How does a protein grip a surface where oily side chains lie right beside charged ones? Covering the hydrocarbon releases water, which is favorable, but covering a charge costs energy unless a new partner takes the water's place. That is the problem posed by this mostly helical site on ribose 5-phosphate isomerase from Clostridium.

Here is the target: MNYFTNSKYENIIKLLCKYKGLSEYEIIKIMGDNECRYLLFLLLRKYNCIEIENLKKDFNINDYEGICNNIEEAEKKLLLNKKIRDMFFEAGEILDNIK

And here is our starting binder, a nanobody: AVQLQASGGGFVQPGGSLRLSCAASGFTIDLSNMGWFRQAPGKEREFVSAISFNKSITYYADSVKGRFTISRDNSKNTVYLQMNSLRAEDTATYYCARQLVALPGVPITVALVSVWGQGTQVTVSS

The predicted pose of the binder on its target:
């Protein structure tokens, strides 16, 4: 058993919480910050971490259509917003170096 | 590991047809925009076609519009490119790609591709 290894899902959430100064009890607040929300869905998709049960539990996303709508909105921001694009690629580099 | 395996390339005469397949592993394509790029010797890799994850909206480079058809089968985790009325200028290595975005009227650059497959060669010659 690896006591210090987090799943990619957990690492994504921790990184976003760090960006916004959120504790582990405040992860639902990611959904209330558009930049964080867009990054969440883009990163979860990138790392194949989208699972409806986790998203229901942690973020109150209750169906597949909700997932699709959030990804689609985030894609538009990735294309049109340099800050979101830069944050996404920076986050990807950080996450790729976590072993 | 995330992989894209393209197949179906070959040698064909002008006017002929080929069907390329791209099998994905390590992720499910149902939430991914998928596409095809091509690269002829000495040229930059260029966009050919894309299909969005949501509603399967299709996009084509002007040079292939009306001749090529992209499709997806999420149950087989596979993307297809049906290439009809092939021309000599279609000769290239064709690459399957997972794309970060797919939007109307906006060419997808190589910088917005998150996963590349290995290529499959298409050669159109008499």
């Amino acid at each position: 058993m690896n006591y210090f290894t987090n799943s990619k899902y957990e690492n994504i959430i921790k990184l976003l919480c760090k960006y916004k100064g959120l504790s582990e009890y405040e992860i639902i607040k990611i959904m209330g910050d558009n930049e964080c929300r867009y990054l969440l869905f883009l990163l979860l998709r990138k790392y194949n971490c989208i699972e409806i049960e986790n998203l229901k539990k942690d973020f109150n996303i209750n169906d597949y259509e909700g997932i699709c709508n959030n990804i689609e909105e985030a894609e538009k921001k990735l294309l049109l917003n340099k800050k979101i694009r830069d944050m996404f690629f920076e986050a990807g580099e950080i996450l790729d170096n976590i072993k | 590991a995330v992989q894209l395996q393209a197949s179906g390339g070959g040698f064909v005469q002008p006017g002929g047809s080929l069907r390329l397949s791209c099998a994905a592993s390590g992720f499910t394509i149902d939430l991914s925009n998928m596409g095809w790029f091509r690269q002829a010797p000495g040229k930059e890799r260029e966009f050919v076609s894309a299909i969005s994850f949501n509603k399967s909206i299709t996009y084509y480079a002007d040079s292939v519009k009306g001749r090529f058809t992209i499709s997806r089968d999420n149950s087989k985790n596979t993307v297809y490119l049906q290439m009809n009325s092939l021309r000599a200028e279609d000769t290239a290595t064709y690459y399957c790609a997972r794309q970060l975005v797919a939007l109307p009227g906006v060419p997808i650059t190589v910088a917005l591709v998150s996963v590349w497959g290995q290529g499959t060669q298409v050669t159109v010659s008499s």

Every structure and outcome we discuss is a computed prediction, untested by experiment. Residues are numbered sequentially along each chain, without an antibody numbering scheme. Mutations are always in the binder, and each variant is made from the best design so far, the parent.

We begin with Leu31Lys and Phe53Arg. Leu31, in CDR1, lies against target Ile50, Tyr64 and Ile71, while Phe53, in CDR2, covers target Cys68, Ile71, Glu72 and Glu75. With both mutations, binding is expected to fall sharply. No reliable pose emerges, plausibly because charges now face hydrophobic surface. We keep the starting design.

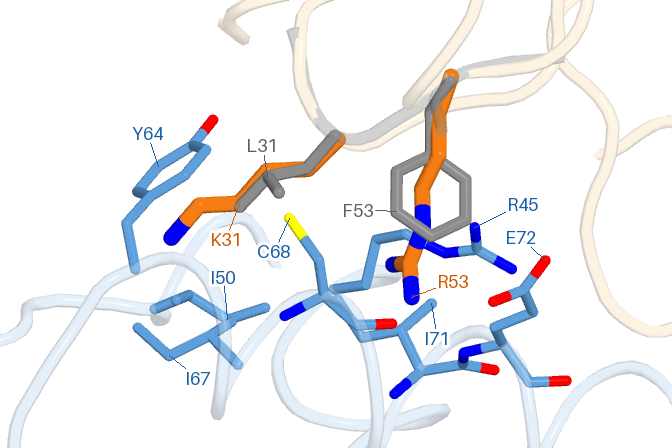
Leu31Lys and Phe53Arg are laid onto the parent's pose, old side chains gray and new ones orange, with target residues including Ile50, Tyr64 and Ile71 in blue. Here and below, any dashes link polar atoms that lie close in one sampled model; the text counts only contacts that most of the models share.

Now take Leu31Phe alone, replacing that same leucine, whose backbone also hydrogen-bonds to target Arg45. Against the parent, this variant wins on predicted affinity. The ring keeps the leucine's partners and adds packing against target Arg45, Ile67 and Cys68. Filling this patch apparently outweighs losses elsewhere, including hydrogen bonds from binder Asp30 and Arg98. We carry Phe31 forward.

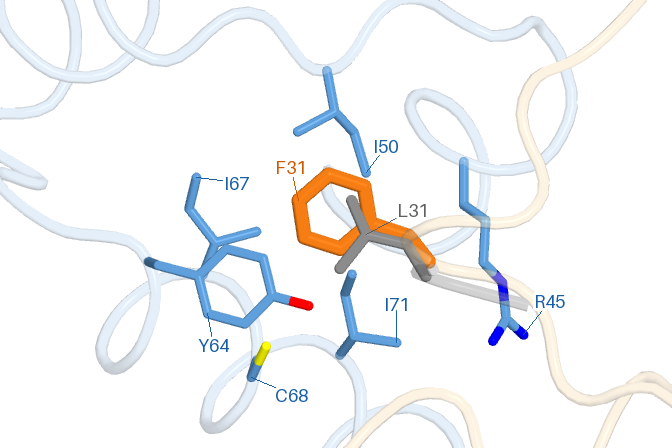
Leu31Phe is shown among target Arg45, Ile50, Tyr64, Ile67, Cys68 and Ile71.

Next come Phe27Ser and Phe53Ser. Phe27 rests on target Asn48, and Phe53 on target Cys68, Ile71 and Glu72. After these mutations, the binder is predicted to show a large loss in affinity. It cannot be placed with confidence, probably because serines supply so little of the surface the rings offered.

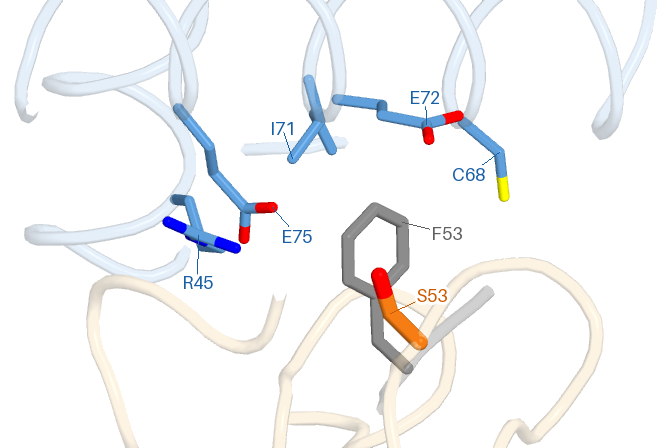
Phe53Ser appears with target Cys68, Ile71, Glu72 and Glu75.

What about Phe53Trp, a bigger ring against the same helix? Relative to the parent, it makes the nanobody a poorer predicted binder. Tryptophan retains the packing partners and hydrogen-bonds to target Glu75, but binder Phe31 loses touch with target Cys68. The extra bulk may disturb its neighbor's fit.

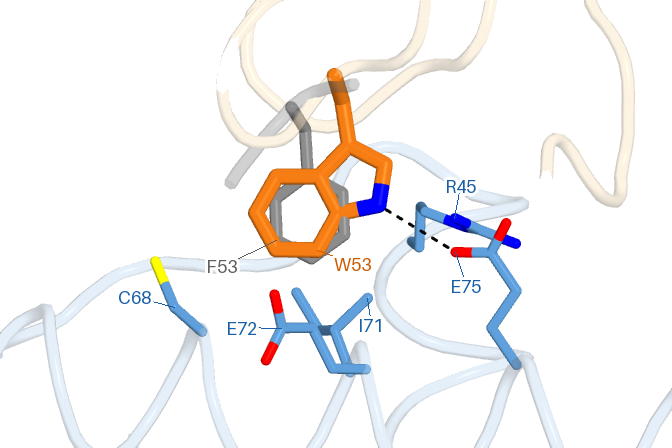
Phe53Trp is drawn beside target Cys68, Ile71, Glu72 and Glu75.

Consider Ser32Gln with Val106Leu. Ser32 has no lasting contact, and Val106, in CDR3, touches target Leu79. Once both are in place, binding is expected to increase. Gln32 lies against target Arg45 and hydrogen-bonds to its backbone. Leu106 makes no stable contact, while binder Leu103 shifts from target Lys76 to Leu79. Glutamine's longer reach could explain the gain, but neither mutation is tested alone. Both join the parent.

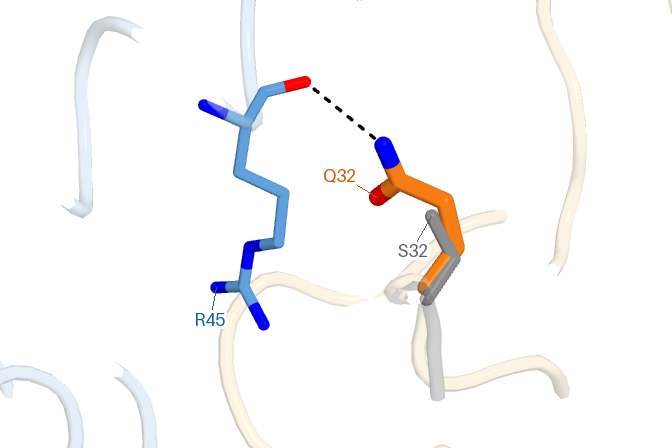
Ser32Gln is shown with target Arg45.

We turn to Arg98Tyr and Leu100Ile, in CDR3. Arg98 only grazes target Lys46. Leu100 nestles against target Leu78, Phe88 and Phe89, its backbone hydrogen-bonded to target Arg45. This variant loses heavily on predicted affinity. Tyr98 hydrogen-bonds to target Asn48, but Ile100 holds no steady contact, and binder Phe31 lets go of Arg45. Isoleucine branches closer to the backbone, which may suit this patch poorly.

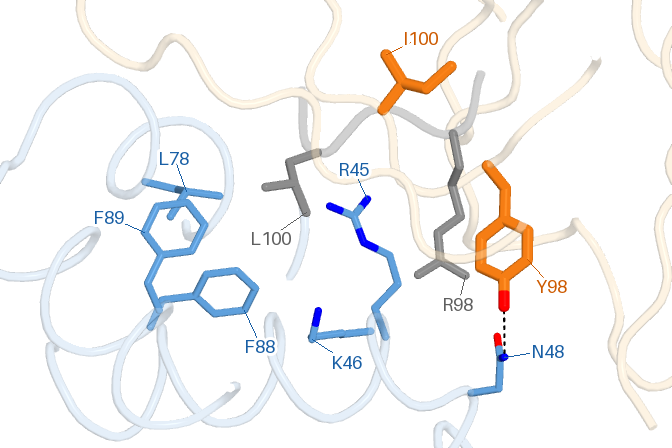
Arg98Tyr and Leu100Ile appear with target Lys46, Asn48, Leu78, Phe88 and Phe89.

Pair Arg98Tyr with Phe31Met instead, replacing the ring that spans target Arg45, Ile50, Tyr64, Ile67, Cys68 and Ile71. The modelled result is a large loss in affinity. Met31 reaches only Ile50, and Tyr98 finds no regular partner. A flexible chain probably cannot stand in for a broad ring, though the tyrosine may share the blame.

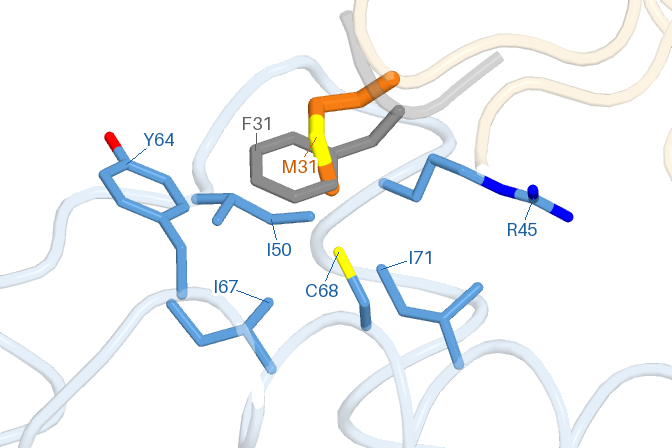
Phe31Met is drawn with target Arg45, Ile50, Tyr64 and Ile71.

Now we have Ile29Leu and Asn54His. Ile29 has no persistent target contact, while Asn54 touches target Cys68 and hydrogen-bonds to target Glu72. These mutations make a roughly equivalent binder in the prediction. His54 adds a hydrogen bond to target Glu65, but binder Thr28 loses its backbone bond to target Asn48, so gains and losses may cancel. The parent stays.

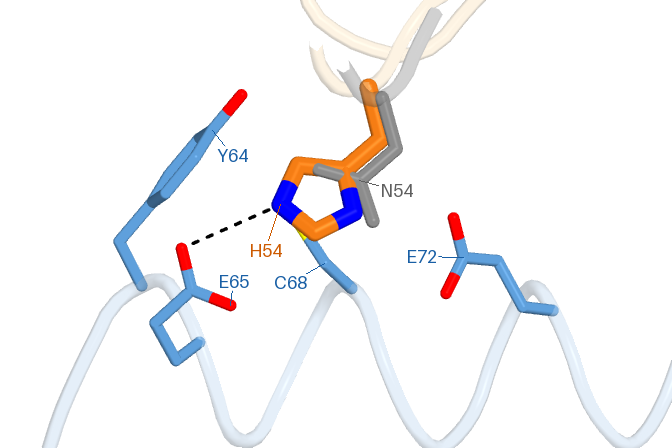
Asn54His is shown near target Tyr64, Glu65, Cys68 and Glu72.

Phe31Ile with Leu112Phe changes the ring on the target's Ile50 patch and a leucine that just brushes target Leu79. Here binding is expected to decrease. Phe112 gains packing against target Leu79 and Arg85, but Ile31 misses target Ile67, Cys68 and Ile71 and drops the backbone bond to Arg45. The added contact seemingly cannot repay that loss.

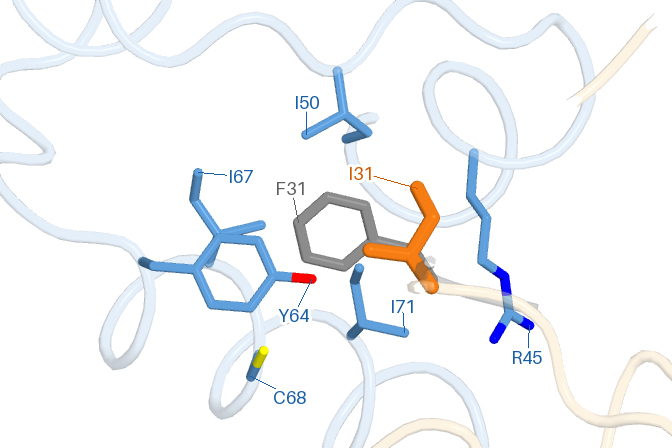
Phe31Ile appears among target Arg45, Ile50, Tyr64, Ile67, Cys68 and Ile71.

Take Phe53Val and Leu100Met, altering the ring over target Cys68, Ile71 and Glu72 and the leucine against target Leu78, Phe88 and Phe89. On computed affinity, the variant loses by a wide margin. Val53 no longer reaches Glu72, and Met100 keeps only its backbone bond to target Arg45. Thinner packing at both sites is the likely cause.

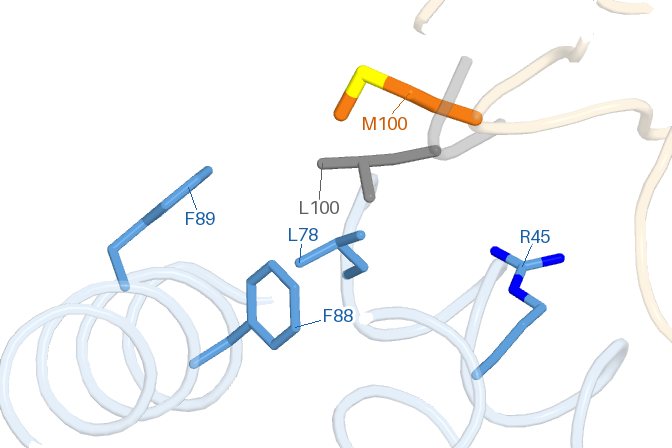
Leu100Met is drawn with target Arg45, Leu78, Phe88 and Phe89.

Phe53Leu replaces that ring again, this time alongside Ile108Glu, where the isoleucine skims target Leu79. Afterward, the binder is expected to show much lower affinity. Leu53 touches the same residues as the ring did, Glu108 has no steady partner, and binder Thr28 and Phe31 lose their backbone bonds to the target. The contacts do not fully explain so large a drop.

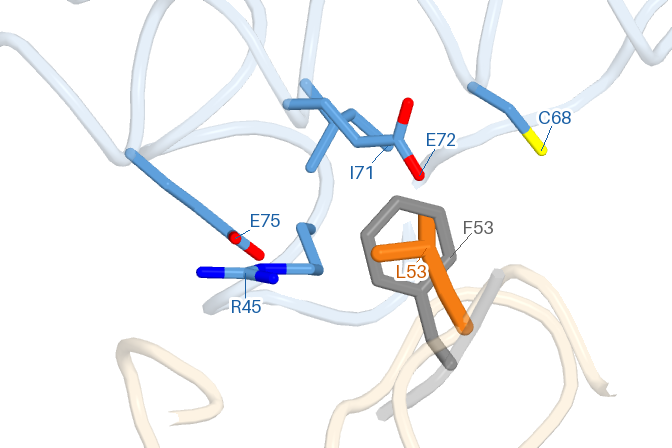
Phe53Leu is shown beside target Cys68, Ile71 and Glu72.

Next are Asn33Tyr and Leu100Tyr. Asn33 hydrogen-bonds to target Glu75, and Leu100 occupies the patch by target Phe88. Together the mutations make a far poorer predicted binder. There is no trustworthy pose to inspect, but the tyrosines may be too bulky for one or both positions.

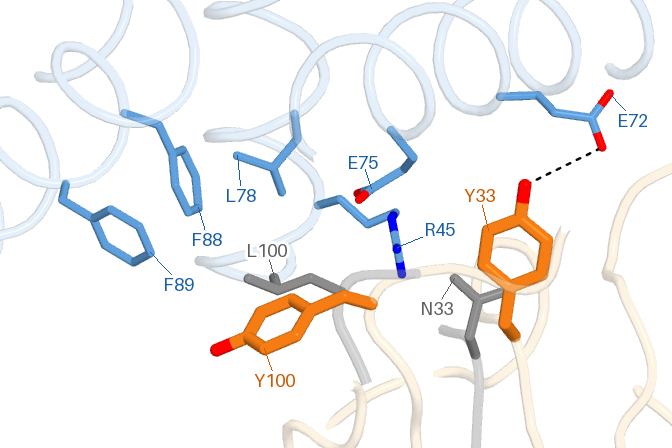
Asn33Tyr and Leu100Tyr appear with target Glu75, Leu78, Phe88 and Phe89.

Arg98Lys, on its own, preserves the charge of a residue in glancing contact with target Lys46. Binding is expected to weaken relative to the parent. Lys98 hydrogen-bonds to the Lys46 backbone, yet binder Thr28 and Phe31 lose their backbone bonds to the target. Both also vanish in the Arg98Tyr variants, so arginine may help to position CDR1.

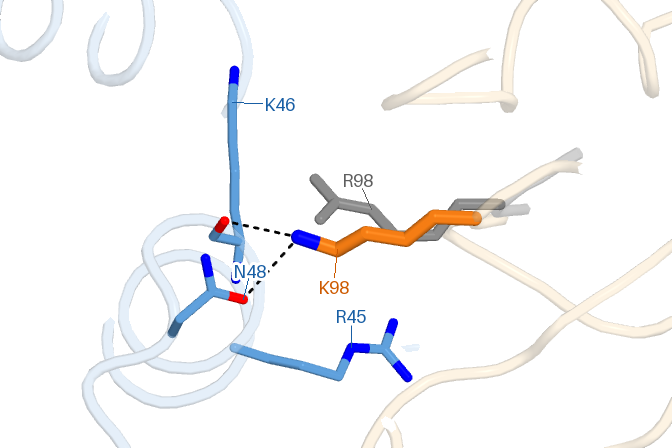
Arg98Lys is drawn near target Arg45, Lys46 and Asn48.

Now consider Phe27Gln, at the contact with target Asn48, and Leu100Arg, at target Leu78, Phe88 and Phe89. Against the parent, this pair loses badly on predicted affinity. Gln27 still meets Asn48, and Arg100 keeps all of leucine's partners except Phe88. Putting a charge on hydrophobic surface is probably costly, although removing the Phe27 ring may matter too.

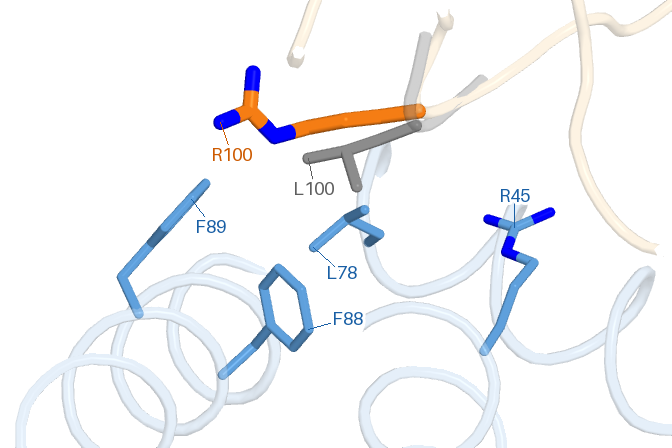
Leu100Arg is shown with target Arg45, Leu78, Phe88 and Phe89.

Farther along CDR3 we have Leu103Ile and Thr109Gly. Leu103 leans on target Leu79, and Thr109 has no consistent contact. After these mutations, predicted affinity is about level with the parent's. Ile103 still meets Leu79 and Gly109 remains unengaged, suggesting some tolerance here. Neither is carried forward.

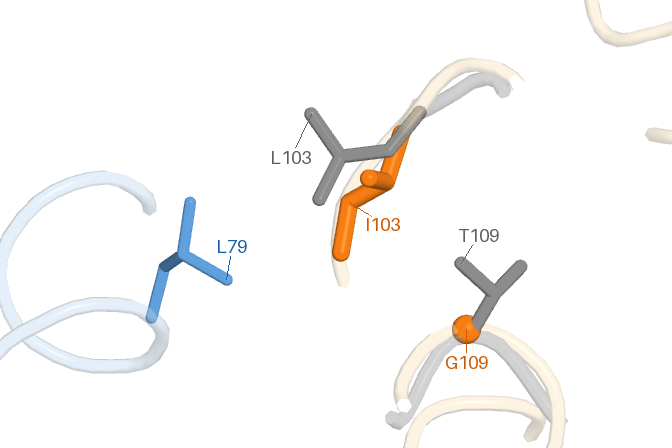
Leu103Ile and Thr109Gly appear with target Leu79.

Then come Asn54Arg and Ser114Asp. Asn54 sits against target Cys68 and Glu72, while Ser114 has no regular partner. Relative to the parent, these make a better predicted binder. Arg54 keeps the packing, forms salt bridges with target Glu65 and Glu72, and hydrogen-bonds to target Asn69. Asp114 forms a salt bridge with target Lys46. Binder Arg98 also bonds to the Lys46 backbone, though that brings like charges close. Charge pairing probably explains the gain, which we cannot divide between the mutations. We keep both.

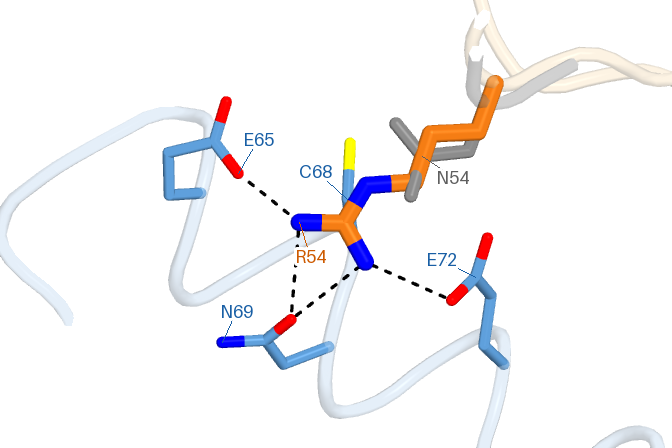
Asn54Arg is drawn with target Glu65, Cys68, Asn69 and Glu72.

Leu103Tyr puts a ring in place of the leucine touching target Leu79. With this change, binding is expected to stay about level. Tyrosine meets the same residue and apparently gains little from its size, so Leu103 remains.

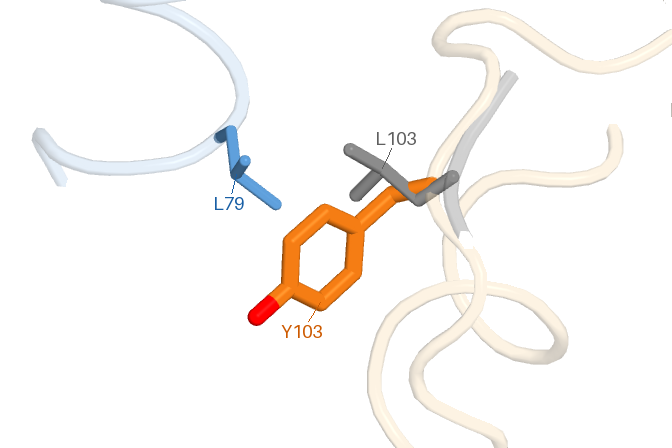
Leu103Tyr is shown beside target Leu79.

Consider Phe31Tyr with Phe53Arg, changing the neighboring rings that share target Cys68 and Ile71. This variant falls far behind the parent on predicted affinity. Tyr31 preserves the packing but loses the backbone bond to target Arg45. Arg53 forms salt bridges with target Glu72 and Glu75, yet leaves Cys68 and approaches the positive Arg45. Repulsion and the burial of polar groups may outweigh the new bridges.

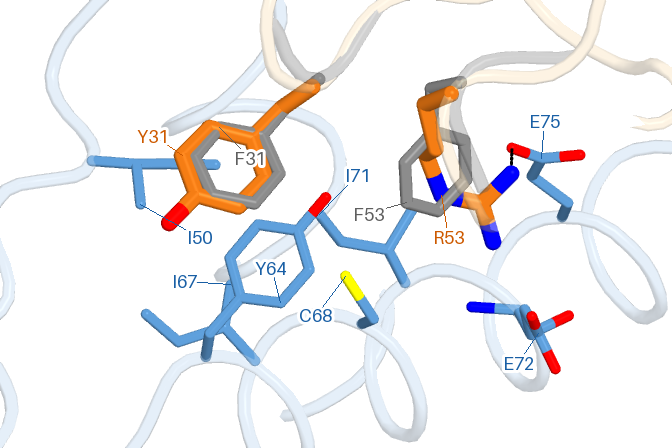
Phe31Tyr and Phe53Arg appear with target Ile50, Tyr64, Cys68, Ile71, Glu72 and Glu75.

Our best design, then, carries Leu31Phe, Ser32Gln, Asn54Arg, Val106Leu and Ser114Asp. Its interface is modelled with confidence, and it is predicted to bind far better than the start.

Here is its sequence: AVQLQASGGGFVQPGGSLRLSCAASGFTIDFQNMGWFRQAPGKEREFVSAISFRKSITYYADSVKGRFTISRDNSKNTVYLQMNSLRAEDTATYYCARQLVALPGLPITVALVDVWGQGTQVTVSS

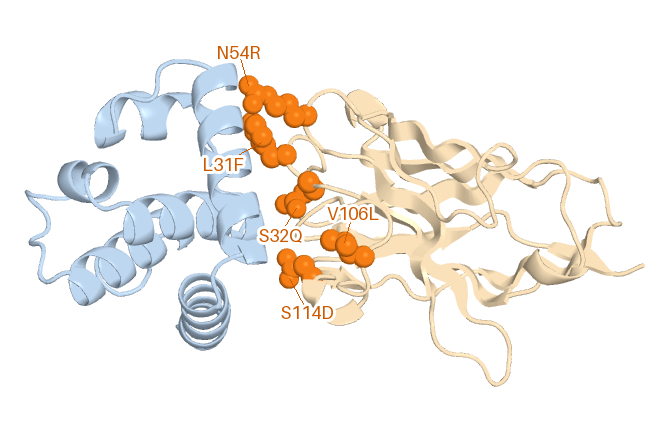
The whole final complex shows the target in pale blue and the binder in pale orange, with side chains that differ from the start as orange spheres.

So what does this target want? The predictions favor a hydrophobic core built from binder Phe31, Phe53 and Leu100. Phenylalanine beats leucine at 31, over the target's Ile50 and Tyr64 patch, and beats tryptophan at 53, against the helix bearing Cys68 and Ile71. Leucine seems to suit target Leu78, Phe88 and Phe89, although every replacement at 100 comes with another mutation.

Around that core, the predictions favor matched polar partners: binder Gln32 at the target's Arg45 backbone, Asn33 at target Glu75, Arg54 between target Glu65 and Glu72, and Asp114 at target Lys46. They also prefer arginine to lysine at binder position 98, while position 103 accepts several large, mostly hydrophobic side chains.

What they disfavor are variants that shrink, overfill or charge the core, or that give up the backbone bond from binder position 31 to target Arg45. In these models, new hydrogen bonds and salt bridges accompany stronger predicted binding only when the central packing stays intact.